A leucine on a helix of ubiquitin carboxyl-terminal hydrolase 16 lies at the heart of the site this nanobody covers, with loops and a strand aspartate nearby. All structures and outcomes here come from computation, and none is a measurement.

Target sequence: GSHMPVCRHIRKGLEQGNLKKALVNVEWNICQDCKTDNKVKDKAEEETEEKPSVWLCLKCGHQGCGRNSQEQHALKHYLTPRSEPHCLVLSLDNWSVWCYVCDNEVQYCSSNQLGQVVDYVRKQAS

Starting nanobody: QVQLQESGGGLVQPGGSLRLSCAASGTTEPLKIAGWYRQAPGKERELVASIISETQLGYAESVEGRFTISRDNVKNTLYLQMNSLKPEDTAMYYCRDFLTRSWGQGTQVTVSS

Co-folded model of the target and the binder:
């Protein structure tokens, strides 16, 4: 089995104030970089690909497509240099949290800070 | 099933230079999205430099201007050129292939007078 170690990046990867500001009047479940790039999609790509997952950056509210897409904008967002790492992302499909530094899913519960933020986002997206 | 092996670490004086190498094997297109992490004793692992796409590179603010990441597609090797080294750069350095989710074993860099 794959037992996940405890993630030590929650403080740096989670910023509630910036997140709350970014989520005011946001368009949910849309990769922001695919939208703004206005890319002409390959017709073969449209015919053969599943709809990509969308992941929310818990540091700043960026929504990017996941690893099941060619663009992987969530990963590229993490890899773009910033003063603190944007390493925690939340799946808008199933509400799991991923840490790019740990390369693992991050467990949470409703009583801890991460779980409270996830609950807030779920309410805003509903 | 990518295997990554780092080399090039060592002991160097402040202001010195080192070049780290990360040789990849076991796949046909390794290191397309790749990077270097470091971890000092008692600290969390941090991303230092990355190849984000064919035209986009990323560097942590603490190393920008001093470190250069590059890739040799013929040798399937990722490099980190480290110049103007400081004691704060002392760490175990790890190579990462983001598409295969592979890690290297690490190479130690120690900057001490």
């Amino acid at each position: 089995g794959s037992h996940m170690p405890v993630c030590r990046h929650i403080r740096k990867g989670l910023e509630q104030g910036n997140l709350k500001k970014a989520l005011v009047n946001v368009e949910w479940n849309i990769c922001q970089d695919c939208k703004t790039d206005n890319k002409v999609k390959d017709k073969a790509e449209e015919e053969t690909e599943e709809k990509p997952s969308v992941w929310l950056c818990l540091k700043c509210g960026h929504q990017g497509c996941g690893r099941n897409s060619q663009e992987q904008h969530a990963l590229k967002h993490y890899l773009t240099p910033r003063s603190e790492p944007h390493c925690l992302v939340l799946s808008l499909d199933n509400w799991s949290v991923w840490c790019y530094v740990c390369d693992n899913e991050v467990q949470y519960c409703s009583s801890n800070q991460l779980g409270q933020v996830v609950d807030y986002v779920r309410k805003q997206a509903s | 099933q990518v295997q990554l092996q780092e080399s090039g670490g060592g002991l160097v004086q402040p202001g010195g230079s080192l070049r780290l190498s990360c040789a990849a094997s076991g796949t046909t297109e390794p290191l397309k999205i790749a990077g270097w992490y470091r971890q000092a004793p008692g600290k969390e692992r941090e991303l230092v430099a990355s190849i984000i796409s064919e035209t986009q590179l990323g560097y942590a603010e603490s190393v920008e201007g001093r470190f250069t990441i590059s890739r040799d597609n013929v040798k399937n090797t990722l490099y980190l050129q480290m110049n103007s080294l400081k004691p704060e750069d002392t760490a175990m350095y790890y190579c990462r292939d983001f598409l295969t989710r592979s890690w290297g074993q690490g190479t130690q860099v120690t900057v001490s007078s």

Numbering runs sequentially along each chain and follows no antibody scheme. The target's leucine is Leu79, initially surrounded by binder Leu47, Ser50, Ile52 and Phe98. Its aspartate, Asp103, pairs with binder Arg96 and Arg101 in CDR3. Each step mutates the running best, which at first is the starting nanobody.

Step 1. Does binding survive Ser50→Tyr/Gly58→Thr/Leu99→Val intact? In CDR2, Ser50 hydrogen-bonds to the backbone of target Leu79, and Gly58 grazes target Leu79 and Pro81. In CDR3, Leu99 brushes target Gln72.

Result: Yes, predicted binding is about the same, and the mutations are not kept. Tyr50 retains the hydrogen bond and rests on target Leu79, while Thr58 meets target Pro81 and Val99 target Gln72. Binder Tyr37 and Leu47 lose contacts with target Tyr78, which may cancel the gains.

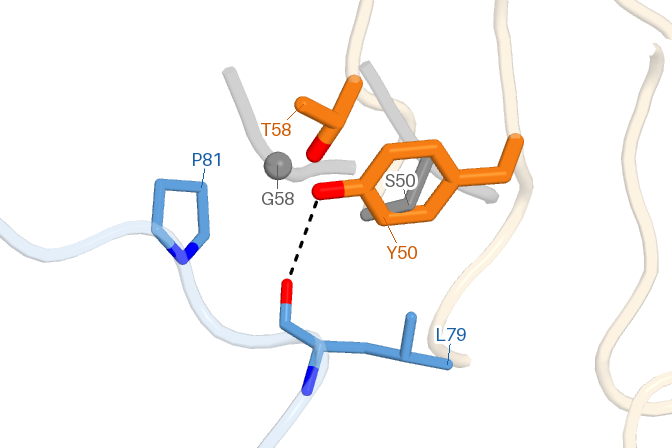
Ser50→Tyr and Gly58→Thr beside target Leu79 and Pro81, with old side chains gray, new ones orange and target residues blue. Dashes in these pictures mark polar contacts in a single prediction; only those that persist from model to model count as bonds in the text.

Step 2. After Arg96→Ser/Phe98→Trp/Arg101→Tyr, how well does this binder bind? Phe98 lies against target Leu75, Tyr78 and Leu79. Both arginines form salt bridges with target Asp103, and Arg101 also touches target Trp98.

Result: Probably far less well than before, with no dependable pose. Removing both positive partners of the aspartate is a plausible cause, though the bulkier tryptophan may contribute.

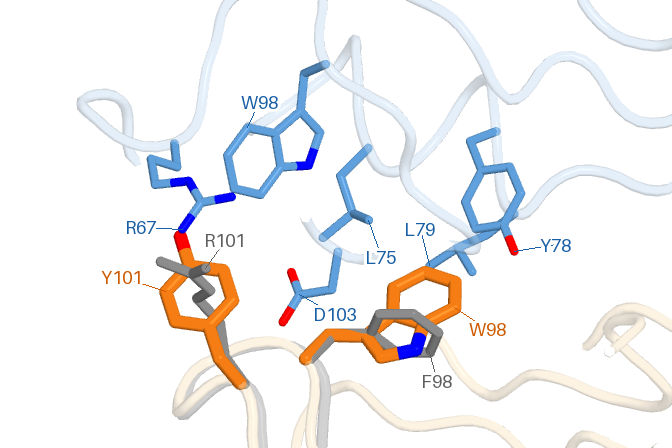
Arg101→Tyr and Phe98→Trp overlaid on the earlier pose, with target Arg67, Leu75, Tyr78, Leu79, Trp98 and Asp103.

Step 3. True or false: Ser50→Asp/Tyr59→Lys/Phe98→Gly strengthens binding? Ser50 bonds to the backbone of target Leu79, CDR2's Tyr59 skims target Pro81, and Phe98 covers the target helix.

Result: False; predicted binding gets much weaker, and the binder's placement is uncertain. Glycine may leave the helix's hydrophobic face uncovered, while aspartate would put a charge beside it.

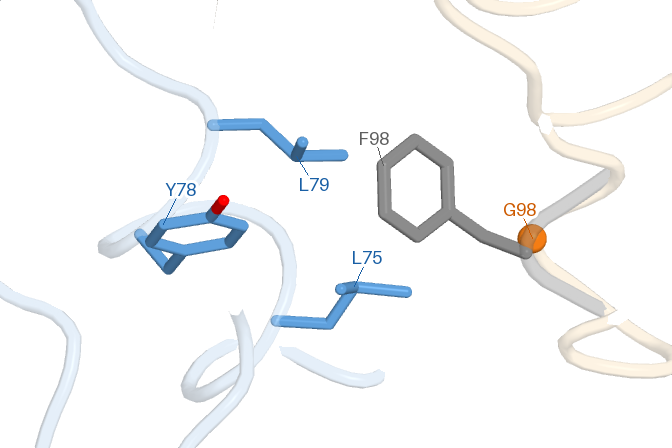
Phe98→Gly overlaid on the earlier pose, with target Leu75, Tyr78 and Leu79.

Step 4. Is Gly58→Gln/Tyr59→Arg/Leu99→Phe/Arg101→Lys deleterious to binding? The first three residues touch the target only lightly, whereas Arg101 engages target Trp98 and Asp103.

Result: Yes, severely so in the prediction, which yields no trustworthy pose. Lysine preserves the charge at binder position 101, and without reliable contacts the cause remains open.

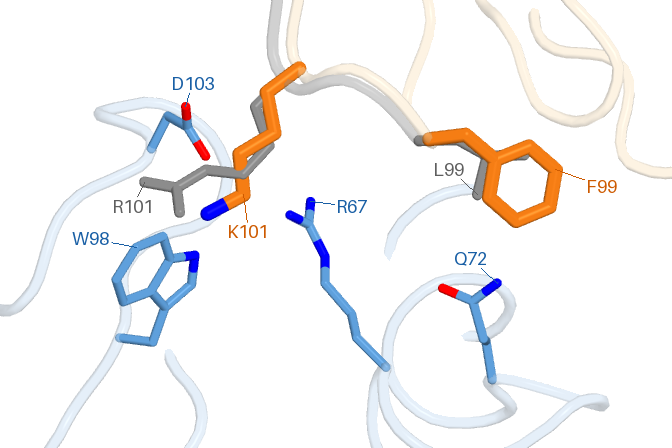
Arg101→Lys and Leu99→Phe with target Arg67, Gln72, Trp98 and Asp103.

Step 5. Where does the Ile33→Gly/Ser50→Pro/Arg96→Tyr/Arg101→Tyr variant land relative to the running best? CDR1's Ile33 rests on target Leu75, Ser50 bonds to target Leu79, and the arginines pair with target Asp103.

Result: Far below it in predicted binding, without a convincing pose. The mutations remove a hydrophobic side chain, a hydroxyl and both charges together, and any of these losses could matter.

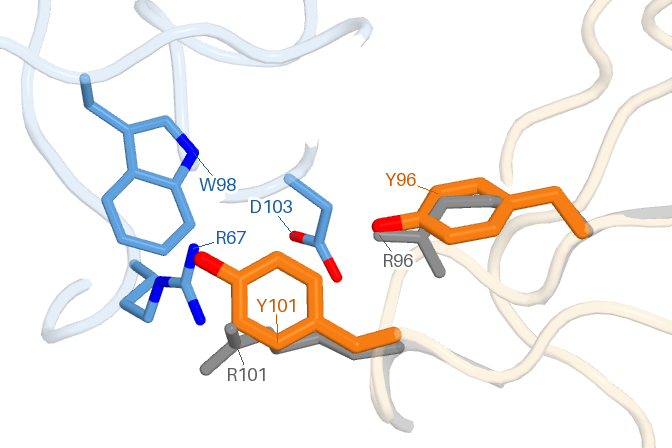
Arg101→Tyr and Arg96→Tyr overlaid on the earlier pose, with target Arg67, Trp98 and Asp103.

Step 6. Does binding survive Ile33→Trp/Ile52→Tyr/Gln56→Phe intact? Ile33 contacts target Leu75. In CDR2, Ile52 sits against target Lys76 and Leu79, and Gln56 just reaches target Thr80.

Result: No, it is predicted to weaken sharply, and no clear pose emerges. The three aromatic side chains may be too bulky for the space along the helix.

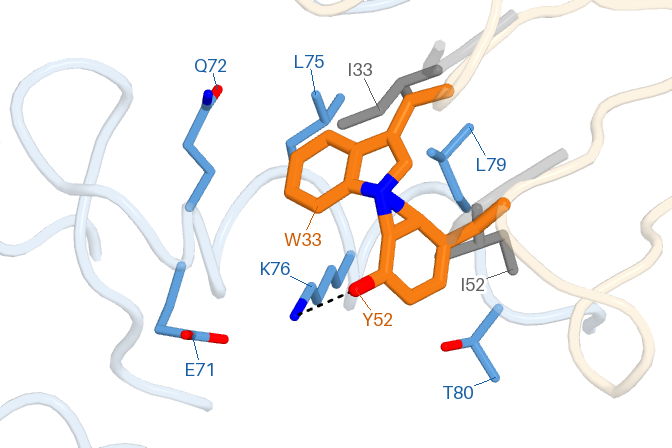
Ile33→Trp and Ile52→Tyr with target Glu71, Gln72, Leu75, Lys76, Leu79 and Thr80.

Step 7. After Ser50→Asp/Leu99→Phe/Arg101→Thr, how well does this binder bind? Ser50 bonds to target Leu79, Leu99 grazes target Gln72, and Arg101 bridges to target Asp103.

Result: Probably much less well, and the complex cannot be placed reliably. Threonine gives up a salt bridge, and a charged aspartate cannot donate a hydrogen bond as serine can; either might hurt.

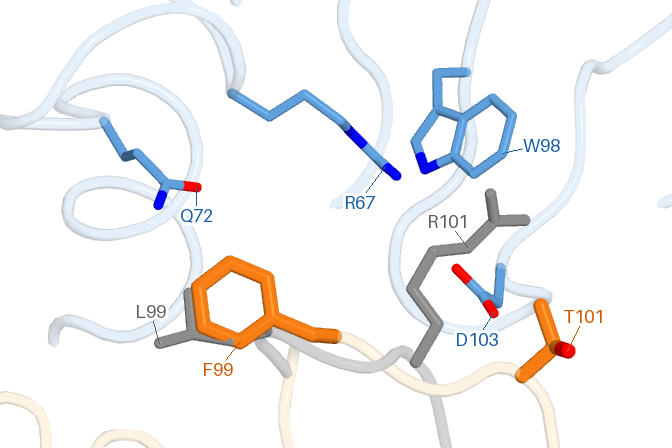
Leu99→Phe and Arg101→Thr overlaid on the earlier pose, with target Arg67, Gln72, Trp98 and Asp103.

Step 8. True or false: Ile33→Phe/Tyr59→Met/Phe98→Met/Arg101→Phe strengthens binding? Ile33 and Phe98 share target Leu75, and Tyr59 skims target Pro81. Arg101 pairs with target Asp103 but lies near the like charge of target Arg67.

Result: True, predicted binding improves, and this becomes the running best. Phe33 spans target Leu75, Lys76 and Leu79, Met98 holds target Tyr78 and Leu79, and Met59 stays peripheral. Phe101 lies against target Arg67, Leu75, Tyr100 and Asp103. Binder Arg96 trades its salt bridge for hydrogen bonds to the backbone of target Tyr100 and Val101. Wider helix coverage and less charge repulsion are likely benefits, though no mutation is tested alone.

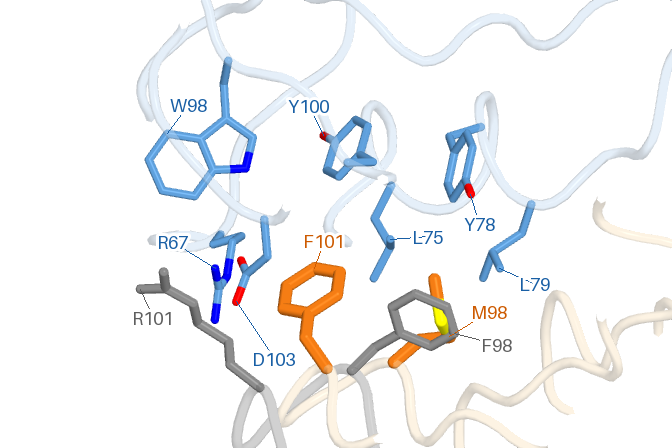
Arg101→Phe and Phe98→Met with target Arg67, Leu75, Tyr78, Leu79, Trp98, Tyr100 and Asp103.

Step 9. Is Phe33→Trp/Met98→Phe/Phe101→Leu deleterious to binding? Phe33 and Met98 cover the target helix, while Phe101 touches target Arg67, Leu75, Tyr100 and Asp103.

Result: Yes, the computed loss is large. Trp33 reaches target Gln72 but leaves Leu79, and Leu101 keeps only target Asp103. Phe98 regains target Leu75 and adds a backbone hydrogen bond to target Arg67, apparently too little to offset the lost packing.

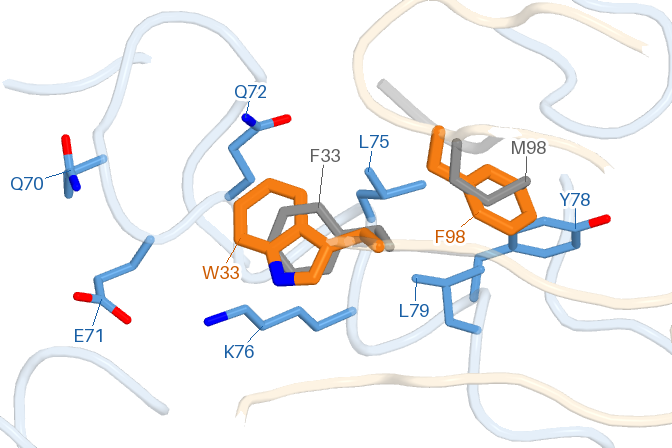
Phe33→Trp and Met98→Phe with target Gln70, Glu71, Gln72, Leu75, Lys76, Tyr78 and Leu79.

Step 10. Where does Phe33→Tyr/Ile52→Leu/Phe101→Leu land relative to the running best? Phe33 and Ile52 both touch target Lys76 and Leu79, Ile52 also meets target Thr80, and Phe101's contacts include target Leu75 and Tyr100.

Result: Below it, by prediction. Tyr33 loses target Leu79, Leu52 holds only that leucine, and Leu101 retains just target Arg67 and Asp103. Even these conservative swaps seem to loosen the fit.

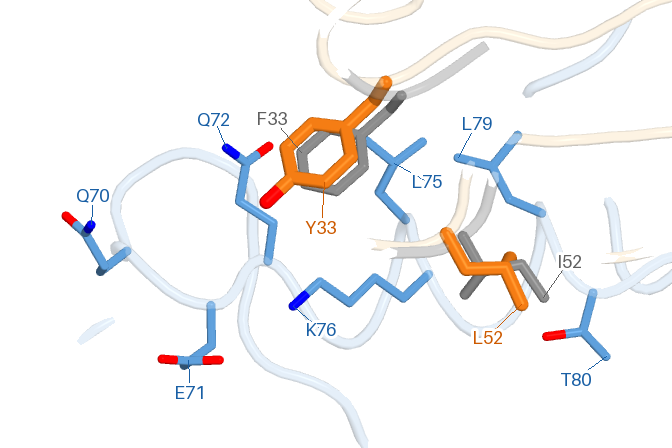
Phe33→Tyr and Ile52→Leu with target Gln70, Glu71, Gln72, Leu75, Lys76, Leu79 and Thr80.

Step 11. Does binding survive Phe33→Tyr/Ser50→Gln/Gly58→Asn/Phe101→Tyr intact? Both phenylalanines contact target Leu75, Ser50 bonds to target Leu79, and Gly58 brushes target Pro81.

Result: No, modelled binding falls steeply and the pose is unresolved. The added hydroxyls may be costly to bury, or glutamine may fit poorly in serine's place.

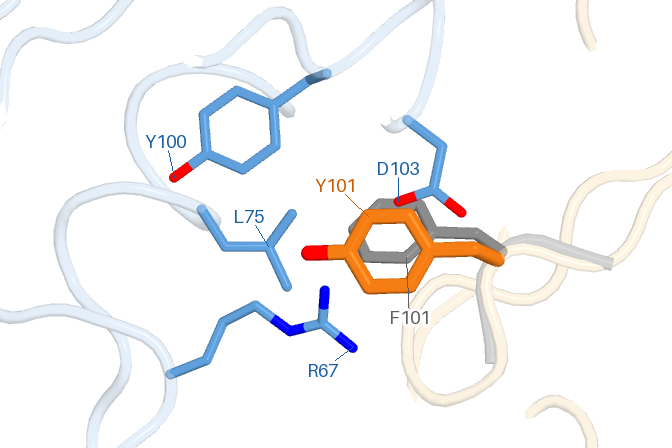
Phe101→Tyr overlaid on the earlier pose, with target Arg67, Leu75, Tyr100 and Asp103.

Step 12. After Phe33→Leu/Gly58→Ser/Phe101→Ile, how well does this binder bind? Phe33 spans target Leu75, Lys76 and Leu79, Gly58 grazes target Pro81, and Phe101 meets target Arg67, Leu75, Tyr100 and Asp103.

Result: Probably less well than before. Leu33 and Ser58 make only glancing contacts, and Ile101 keeps target Asp103 alone. Smaller aliphatic side chains appear to lack the reach of the flat rings.

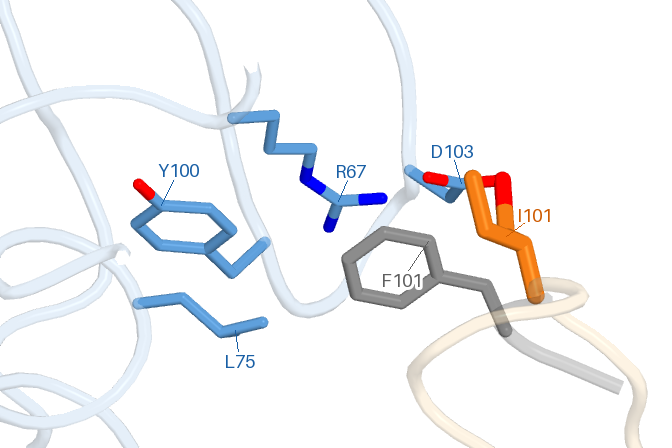
Phe101→Ile with target Arg67, Leu75, Tyr100 and Asp103.

Step 13. True or false: Ser50→Asn/Ser53→Ile/Phe101→Arg strengthens binding? Ser50 bonds to target Leu79, CDR2's Ser53 skims target Lys76, and Phe101 lies against target Arg67 and Asp103, among others.

Result: False; binding is expected to be far weaker, with no secure pose. Arginine may restore the repulsion with target Arg67, although the CDR2 mutations could share responsibility.

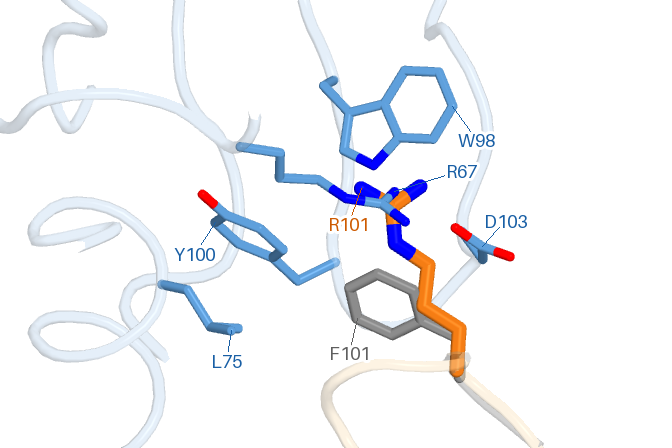
Phe101→Arg overlaid on the earlier pose, with target Arg67, Leu75, Trp98, Tyr100 and Asp103.

Step 14. Is Gln56→Glu/Leu99→Glu/Thr100→Gly deleterious to binding? Gln56 and CDR3's Thr100 have no lasting target contact, and Leu99 only brushes target Arg67 and Gln72.

Result: No; it is predicted to be advantageous and becomes the running best. Glu99 hydrogen-bonds to target Gln72, while Glu56 and Gly100 make no steady contact. Binder Phe33 also gains target Gln72, and binder Arg96 recovers its salt bridge to target Asp103 while losing its bond to Val101. Binder Phe101 lets go of target Leu75 and Tyr100. Glutamate plausibly suits this polar edge better than leucine, and glycine may help CDR3 adjust.

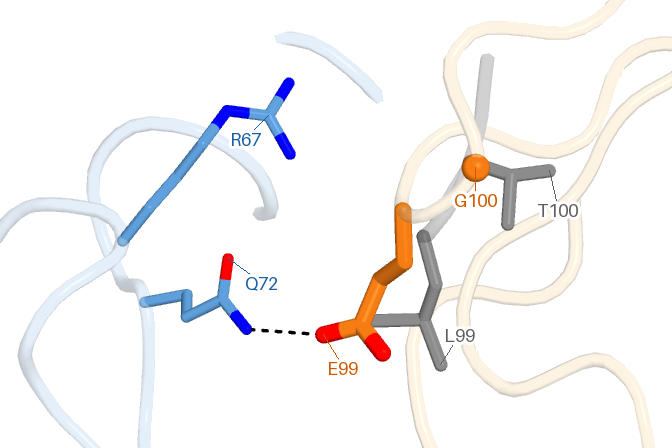
Leu99→Glu and Thr100→Gly with target Arg67 and Gln72.

Step 15. Where does Ile52→Leu/Ser53→Arg/Phe101→Arg land relative to the running best? Ile52 contacts target Lys76, Leu79 and Thr80, Ser53 grazes that lysine, and Phe101 rests on target Arg67 and Asp103.

Result: Far below it in the prediction. Leu52 scarcely reaches target Lys76, Arg53 finds no stable partner, and binder Met98 loses target Tyr78. Arg101 bridges to target Asp103 and touches target Trp98, but presses against target Arg67. Repulsion and poorer helix packing probably outweigh the salt bridge.

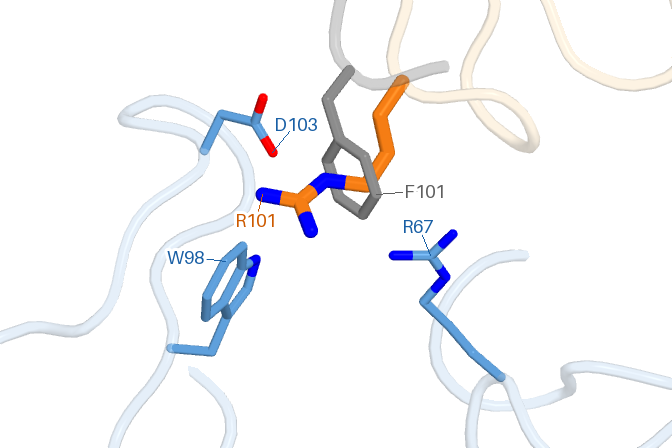
Phe101→Arg with target Arg67, Trp98 and Asp103.

Step 16. Does binding survive Phe33→Trp/Gly58→Thr/Arg96→Ser intact? Phe33 covers target Gln72, Leu75, Lys76 and Leu79, and Gly58 skims target Pro81. Arg96 holds target Asp103 and the backbone of target Tyr100.

Result: No, computed binding weakens greatly, leaving the pose in doubt. Thr58 is tolerated in step 1, so suspicion falls on the lost arginine and the larger ring.

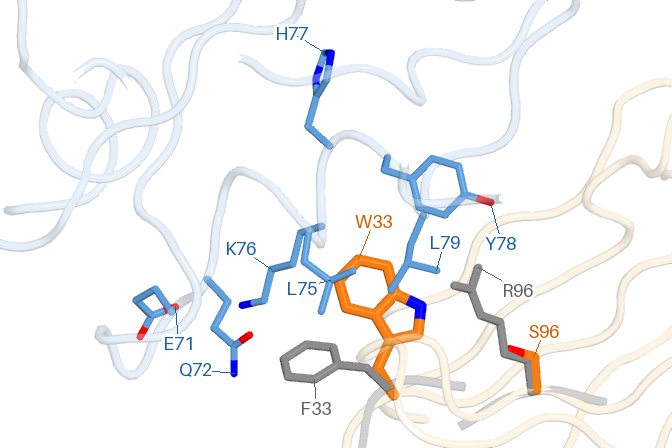
Phe33→Trp and Arg96→Ser overlaid on the earlier pose, with target Glu71, Gln72, Leu75, Lys76, His77, Tyr78 and Leu79.

Step 17. After Ala34→Leu/Ser53→Gly/Gly58→Asn, how well does this binder bind? CDR1's Ala34 has no consistent target contact, while Ser53 lightly touches target Lys76 and Gly58 target Pro81.

Result: Probably better than before, and the mutations are kept. Asn58 settles against target Thr80, which binder Ile52 releases. Binder Glu56 gains a salt bridge to target Lys76, and binder Ala60 meets target Pro81. Leu34 and Gly53 make no steady contact but may help CDR2 reposition.

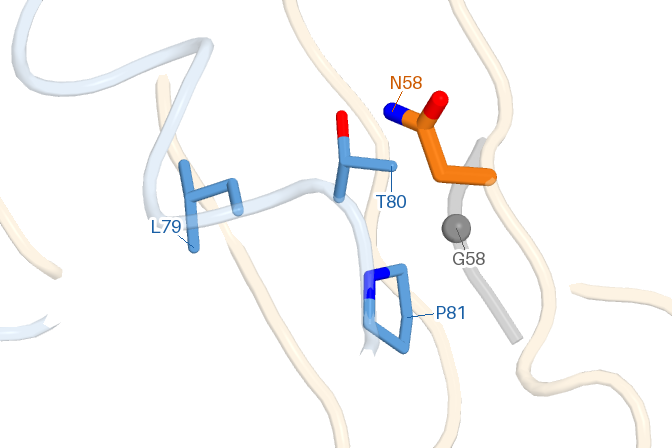
Gly58→Asn with target Leu79, Thr80 and Pro81.

The overall best design combines steps 8, 14 and 17 and is predicted to bind far better than the start, with a confidently modelled interface.

Its sequence: QVQLQESGGGLVQPGGSLRLSCAASGTTEPLKFLGWYRQAPGKERELVASIIGETELNMAESVEGRFTISRDNVKNTLYLQMNSLKPEDTAMYYCRDMEGFSWGQGTQVTVSS

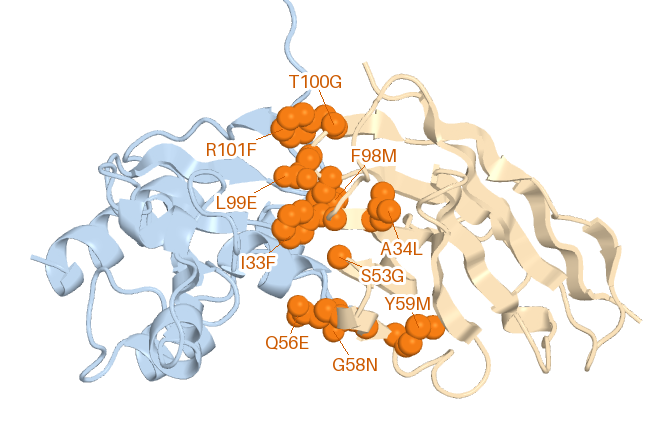
The whole final complex, with the target pale blue, the binder pale orange and side chains that differ from the start as orange spheres.

What does this target want from a binder? The predictions favor close hydrophobic cover of target Leu75, Tyr78 and Leu79, supplied by binder Phe33, Leu47, Ile52 and Met98. Hydroxyls border this patch, with binder Tyr37 bonding to target Tyr78 and binder Ser50 to the backbone of target Leu79.

Around it they favor complementary partners: binder Arg96 for target Asp103, Glu56 for target Lys76, Glu99 for target Gln72 and Asn58 against target Thr80, plus an uncharged Phe101 beside target Arg67.

They disfavor replacing binder Arg96 or Ile52, stripping the side chain from binder position 98, and exchanging the phenylalanine at 33 or 101, whether for a larger ring, a smaller aliphatic group or, at 101, arginine. Because every step changes several residues, these preferences are inferences from combinations.